The target was a HicB family antitoxin from a type II toxin-antitoxin system of Chloroflexota, possibly a single domain of the protein.

Target sequence: MQDTLHFHIERFDDDGVYYVVSGVEIALTTDGETLEEALRNLREAVELYFEGDNLPKLPKIEVNIEVTAEYA

Starting nanobody sequence: QVQLVESGGGLVQAGGSLRLSCAASGRTSDLRVMGWFRQAPGKEREFVAAIIWKSGNTYYADSVKGRFTISRDNAKNTVYLQMNSLKPEDTAVYYCAANKRHAVIVDELSWWDYWGQGTQVTVSS

Folding the sequences together gives this model.
Amino acid sequence: MQDTLHFHIERFDDDGVYYVVSGVEIALTTDGETLEEALRNLREAVELYFEGDNLPKLPKIEVNIEVTAEYA
Amino acid sequence: QVQLVESGGGLVQAGGSLRLSCAASGRTSDLRVMGWFRQAPGKEREFVAAIIWKSGNTYYADSVKGRFTISRDNAKNTVYLQMNSLKPEDTAVYYCAANKRHAVIVDELSWWDYWGQGTQVTVSS
């Protein structure tokens, strides 16, 4: 049983701000126009993913956000 | 809505390769995930691969990792499945799938809203 699930978040700004969340241990993706929205969708999707497993406690969710710096 | 049309299926010898294509048409501007499933006779439809449209991030079933590659062409609204080192166990009808949801468990059938008609892949031993 996995005690902690890891997700990474990518930020896009090419047509408005947008966030995409992708799971490492499980094949789950969520998104949103704000970080709060993307994380809310993530929590809800994780809850649904484990709904049938009858776990006494859901795994912790750790998220990593990578920001790319570039020279012009 | 969205229509998905698969192509590229056929008969191939074990160890060979095929490339499947799936073209999306209709209201495609908000597609978020596309992927491939397959169904062998007498078996349940199973996940093969998925690609997150915006990020390009990919997921694969364990049985195909290292042999299959999913890719996309955003300008054509098309996804591809490059299938290498094919085995008789890969024989199935391959279905393209797509999704506009803000959350997807990509390896579960119930999370996918749009489906193609399927293309047959037959791998002879």
């Amino acid at each position: 049983m996995q005690d902690t699930l890891h997700f990474h978040i990518e930020r896009f700004d090419d047509d408005g701000v947008y966030y995409v969340v992708s799971g490492v241990e499980i094949a789950l993706t969520t998104d949103g126009e704000t970080l709060e929205e993307a994380l809310r969708n993530l929590r809800e999707a994780v809850e649904l993913y484990f709904e049938g497993d009858n776990l006494p406690k859901l795994p912790k969710i750790e998220v990593n956000i990578e920001v790319t710096a570039e020279y012009a | 809505q969205v229509q998905l049309v698969e192509s590229g299926g056929g008969l191939v010898q074990a160890g060979g390769s095929l490339r499947l294509s799936c073209a999306a048409s209709g209201r495609t501007s908000d597609l978020r995930v596309m992927g491939w499933f397959r169904q062998a006779p007498g078996k349940e439809r199973e996940f093969v691969a998925a690609i997150i449209w915006k990020s390009g991030n990919t997921y694969y079933a364990d049985s195909v990792k290292g042999r299959f590659t999913i890719s996309r062409d955003n300008a054509k609204n098309t996804v591809y499945l490059q299938m290498n080192s094919l085995k008789p166990e890969d024989t199935a009808v391959y279905y393209c799938a797509a999704n506009k949801r803000h959350a997807v468990i990509v390896d579960e059938l119930s999370w996918w809203d749009y489906w193609g008609q399927g293309t047959q892949v037959t791998v002879s031993s």

Numbering runs sequentially along each chain, without an antibody scheme. The site centred on target residues A27 to D31, whose backbone paired with the binder's CDR3. A target helix bearing N41, E44, A45, L48 and Y49 lay alongside, while target F12, D14, V20 and S22 faced CDR2.

All structures and binding outcomes described here were computed predictions, not measurements. Each candidate was made by swapping binder residues in the current lead, the best design up to that point.

## Candidate 1: Y59F+A103D

In CDR2, Y59 hydrogen-bonded to the backbone of target G23 and rested on A27; in CDR3, A103 touched target T30. The variant's predicted grip was far looser than before, and the starting design stayed. No reliable binding arrangement emerged. Losing a hydroxyl or burying a charge could each have been responsible.

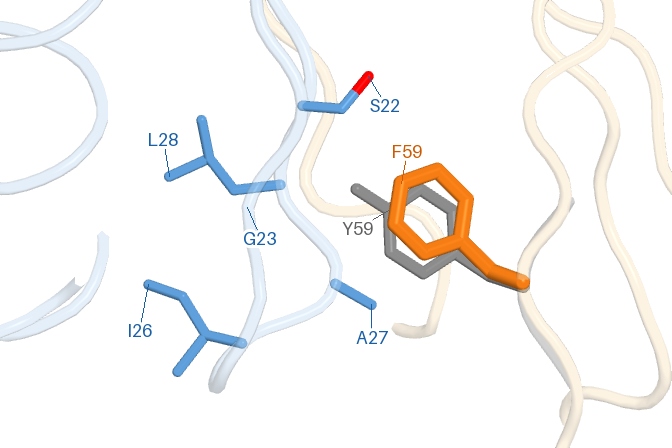
Y59F near target S22, G23, I26, A27 and L28, with the old side chain gray, the new one orange and target residues blue. Only one of the repeated predictions is pictured each time, with dashes for its possible hydrogen bonds; the description keeps to bonds found in a majority of the models.

## Candidate 2: E108R

E108 in CDR3 only grazed target Y49. With arginine there, the nanobody was predicted to bind more tightly, and it became the current lead. R108 lay against target Y49 and hydrogen-bonded to its backbone, probably because arginine offered reach and hydrogen-bond donors that glutamate lacked.

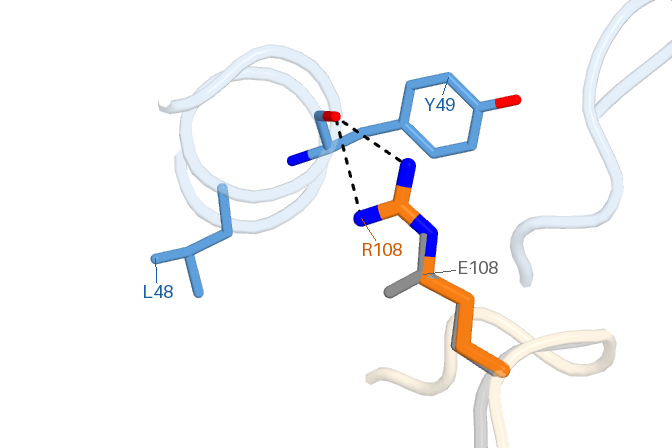
E108R beside target L48 and Y49.

## Candidate 3: Y59F+I105L

Y59 now bonded to the backbone of target G23 and L28 and touched A27, while I105 in CDR3 met target L28 and Y49. These swaps were expected to leave the binder holding less tightly and were dropped.

The binder shifted: F59 moved onto target T29, and L105 contacted target A27, L28 and Y49. Binder R32 lost its bonds to target Y18 and D31, the latter bonding instead to binder S55 and N57. The missing hydroxyl may have released an anchor, although neither swap was isolated.

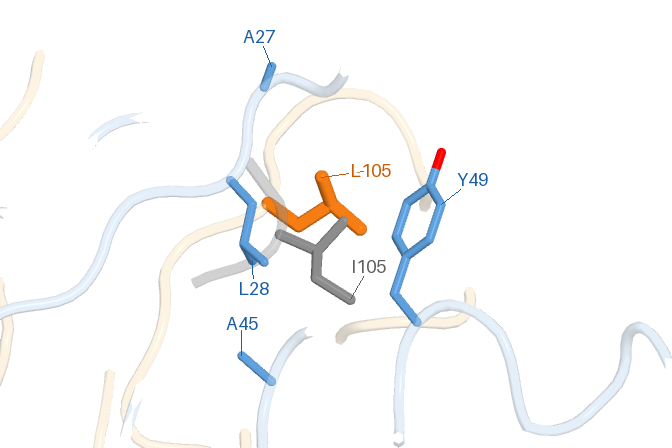
I105L among target A27, L28, A45 and Y49.

## Candidate 4: D107P

D107 in CDR3 made only glancing contact with target A27. The prediction classed this swap as strongly affinity-reducing, so it was set aside. The variant could not be placed with confidence, leaving no contacts to explain the loss.

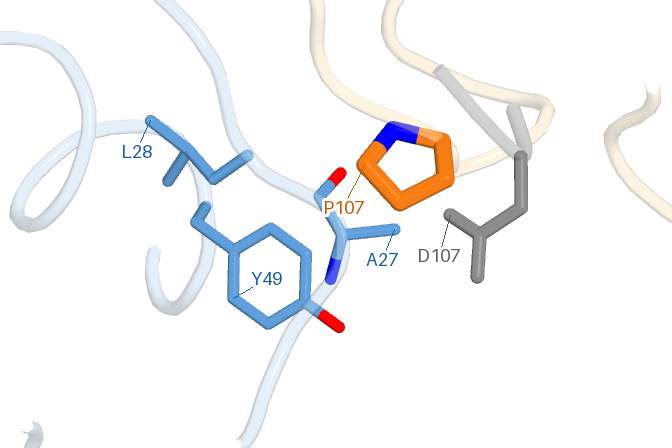
D107P near target A27, L28 and Y49.

## Candidate 5: A103I

The small CDR3 residue A103 touched only target T30. The A103I variant's modelled grip was tighter than before, and the swap was kept. I103 retained target T30 and reached N41, E44 and A45, while binder V104 and I105 gained packing against target T29 and L48, respectively. The larger hydrophobic side chain apparently filled space between strand and helix.

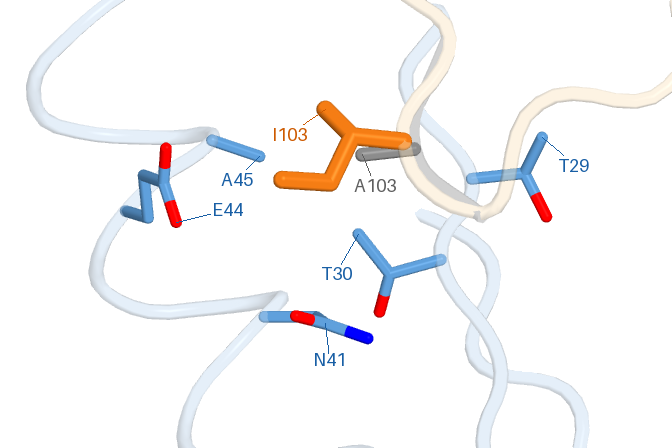
A103I among target T29, T30, N41, E44 and A45.

## Candidate 6: N99T+D107P

Within CDR3, N99 had no lasting target contact and D107 brushed target A27. Evaluated together, the swaps gave a tighter predicted binder than the current lead, and both were carried forward.

T99 still made no stable contact, but P107 settled against target A27. Binder K54 gained target Y18, while binder R32 lost packing against target D31. Proline may have steadied the loop in this setting. Since it had fared badly earlier, its effect seemed to depend on N99T, A103I or both.

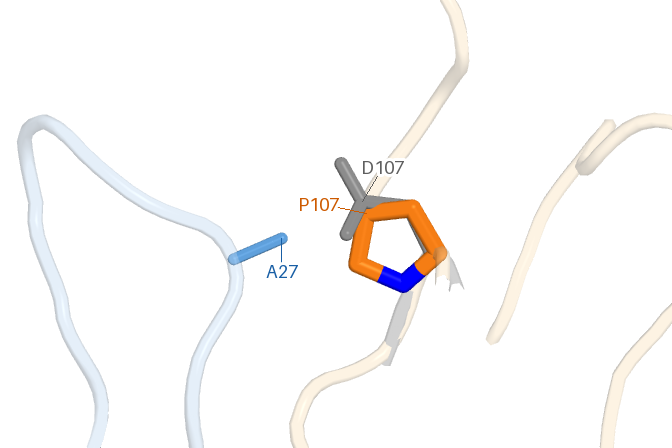
D107P beside target A27.

## Candidate 7: K54P

K54 in CDR2 lay across target F12, Y18 and V20 and formed a salt bridge with D14. Proline was predicted to leave binding much weaker and was rejected. P54 kept target F12 and Y18 but lost V20 and D14, and binder R108 let go of target Y49. The position appeared to need a long, positively charged side chain.

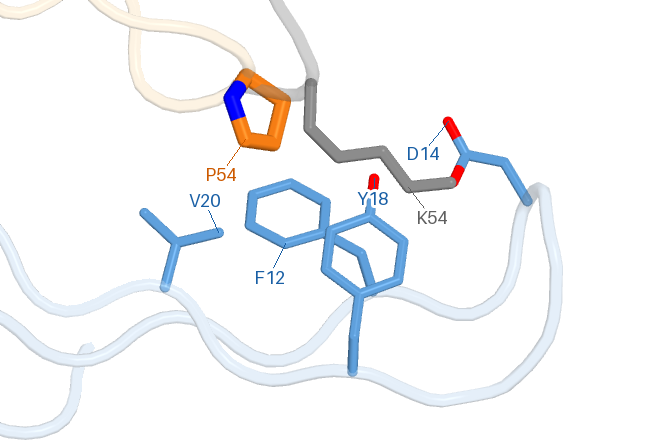
K54P with target F12, D14, Y18 and V20.

## Candidate 8: D30S

D30 in CDR1 had no persistent partner on the target. Its swap was computed to be roughly affinity-neutral, and the current lead stood. S30 found no partner either, which probably explained the indifference.

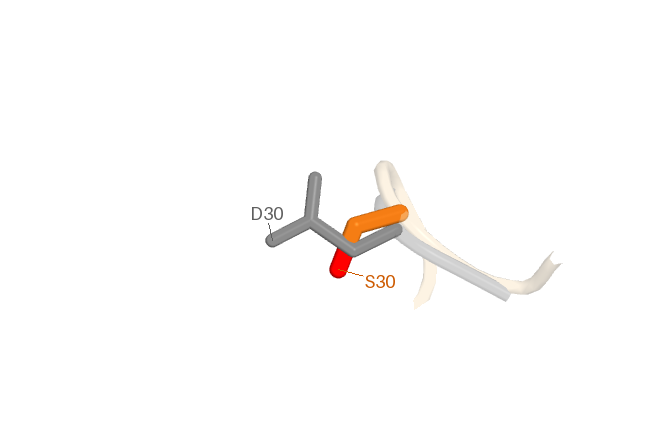
D30S, with no target residue close enough to draw.

## Candidate 9: S55Y

S55 in CDR2 sat against target F12. The S55Y variant's expected grip was far looser, so serine stayed. No dependable complex was obtained, but a tyrosine ring may have been too bulky for the space that serine occupied.

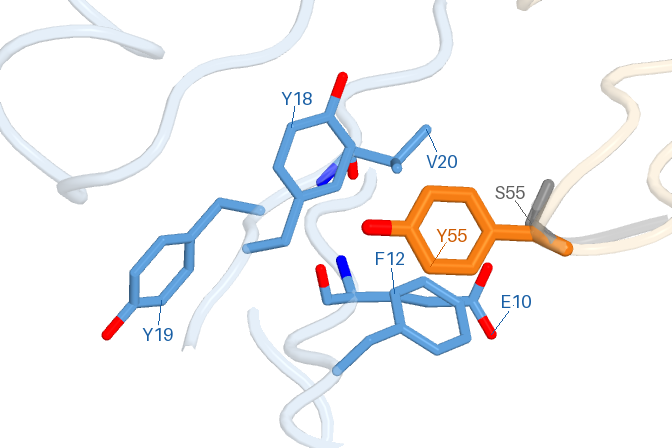
S55Y laid onto the earlier design's pose, near target E10, F12, Y18, Y19 and V20.

## Candidate 10: K54R

This swap replaced the CDR2 lysine that spanned target F12, Y18 and V20 and paired with D14. The resulting nanobody was predicted to bind about as tightly as the current lead, which kept lysine. R54 reproduced the packing and salt bridge, supporting the inference that length and positive charge mattered here.

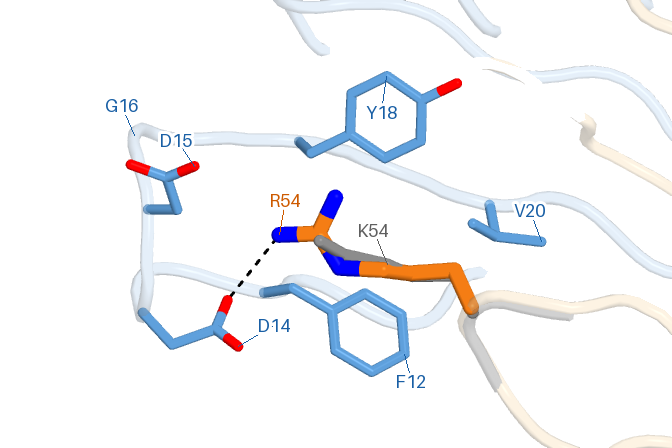
K54R near target F12, D14, Y18 and V20.

## Candidate 11: W53S+G56D

Neither W53 nor G56 in CDR2 consistently touched the target. The pair left modelled binding about as tight as before and was not adopted. S53 and D56 also formed no lasting contacts, suggesting that even a binding loop could contain tolerant positions.

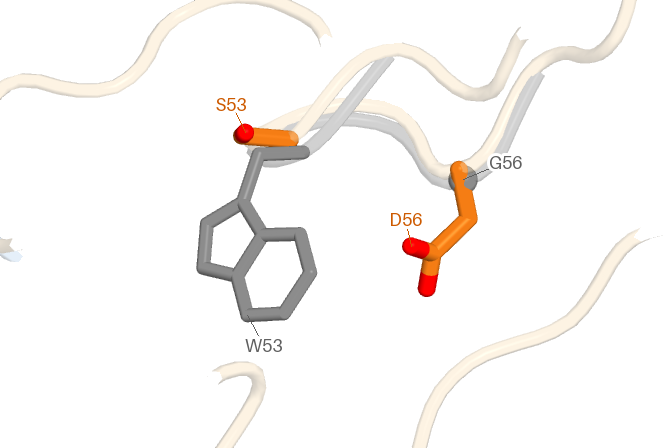
W53S+G56D, with no target residue near enough to show.

## Candidate 12: Y59G

Y59 linked CDR2 to the backbone of target G23 and L28 and leaned on A27. Glycine was classed as sharply reducing predicted affinity and was discarded. The binder had no convincing placement, plausibly because both ring packing and side-chain hydrogen bonding had been removed.

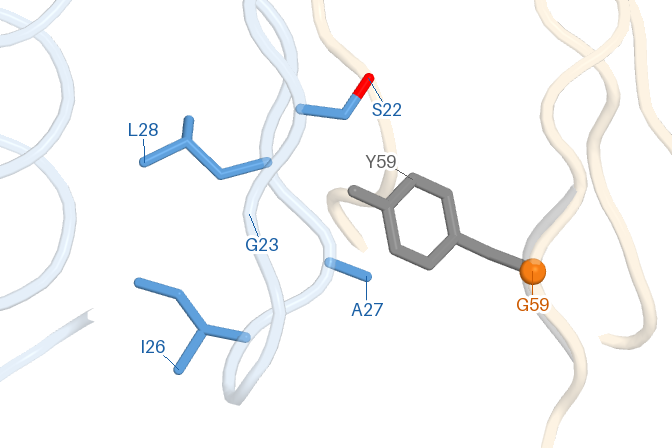
Y59G laid onto the earlier design's pose, near target S22, G23, I26, A27 and L28.

## Candidate 13: I103V

I103 in CDR3 contacted target T30, N41, E44 and A45. The I103V variant's computed grip was looser, and isoleucine remained. V103 no longer reached target E44, and binder K54 lost target Y18. Valine, one carbon smaller, presumably underfilled the space, as alanine had.

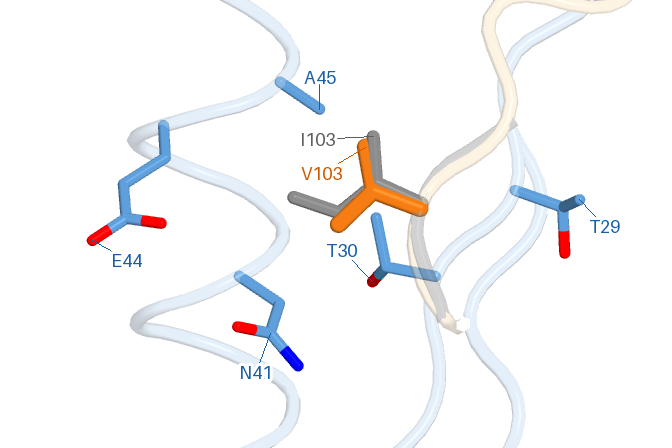
I103V among target T29, T30, N41, E44 and A45.

## Candidate 14: Y59H

Histidine replaced the CDR2 tyrosine that engaged target G23, A27 and L28. The result was a far looser predicted binder than the current lead and was not kept. Its position on the target was uncertain. Although aromatic and able to hydrogen-bond, histidine may have been too short to reach the target backbone.

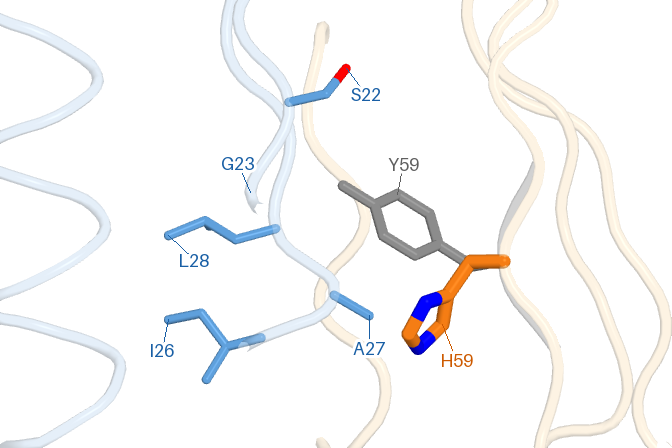
Y59H laid onto the earlier design's pose, beside target S22, G23, I26, A27 and L28.

## Candidate 15: Y59S

Y59 in CDR2 offered a ring to target A27 and a hydroxyl to the G23 and L28 backbone. Serine was expected to leave the nanobody binding much less tightly, so tyrosine stayed. S59 made no sustained target contact, suggesting that a hydroxyl was of little use without the ring to position it.

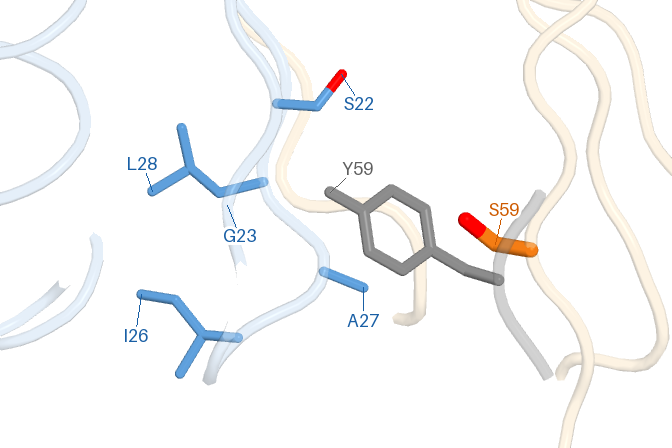
Y59S near target S22, G23, I26, A27 and L28.

## Candidate 16: Y59R

Arginine took the place of Y59, the CDR2 partner of target G23, A27 and L28. The swap was predicted to be strongly affinity-reducing, and the current lead was retained. No trustworthy arrangement resulted. Arginine had length and hydrogen-bond donors, but its flexibility and charge probably made it a poor substitute for a rigid ring.

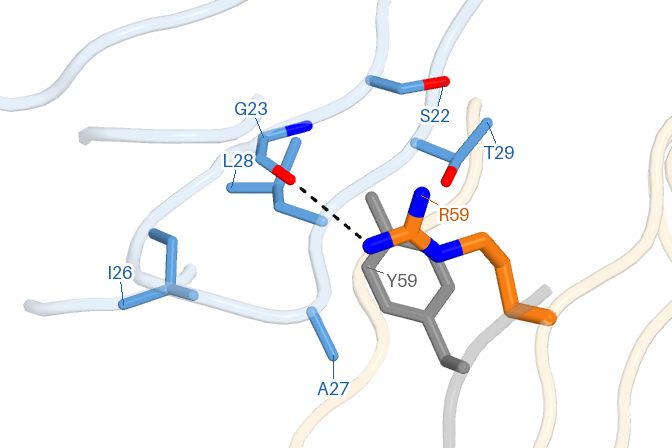
Y59R near target S22, G23, I26, A27, L28 and T29.

## The resulting design

The best design carried N99T+A103I+D107P+E108R. It was predicted to bind far better than the starting nanobody, with a confidently modelled interface.

Final sequence: QVQLVESGGGLVQAGGSLRLSCAASGRTSDLRVMGWFRQAPGKEREFVAAIIWKSGNTYYADSVKGRFTISRDNAKNTVYLQMNSLKPEDTAVYYCAATKRHIVIVPRLSWWDYWGQGTQVTVSS

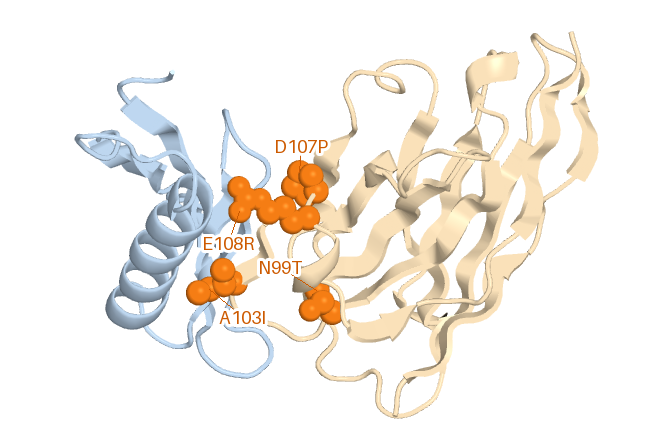
The final complex, with the target pale blue, the binder pale orange and side chains that differ from the start as orange spheres.

The predictions favored a CDR3 whose H102, V104 and V106 paired backbone to backbone with target D31, T29 and A27. Around that pairing, they favored an isoleucine-sized hydrophobe at binder position 103 and arginine at 108 to reach the backbone of target L48 and Y49, with binder I105 and W111 packing on the same helix. Proline at 107 was favored only in the company of T99 and I103.

In CDR2, the preferred residues were tyrosine at 59, lysine or arginine at 54 opposite target D14, and a small side chain at 55. Binder R32, I52 and N57 also contacted the target but were never varied. The predictions argued against replacing Y59, shrinking I103, or putting proline at 54 or a bulky ring at 55.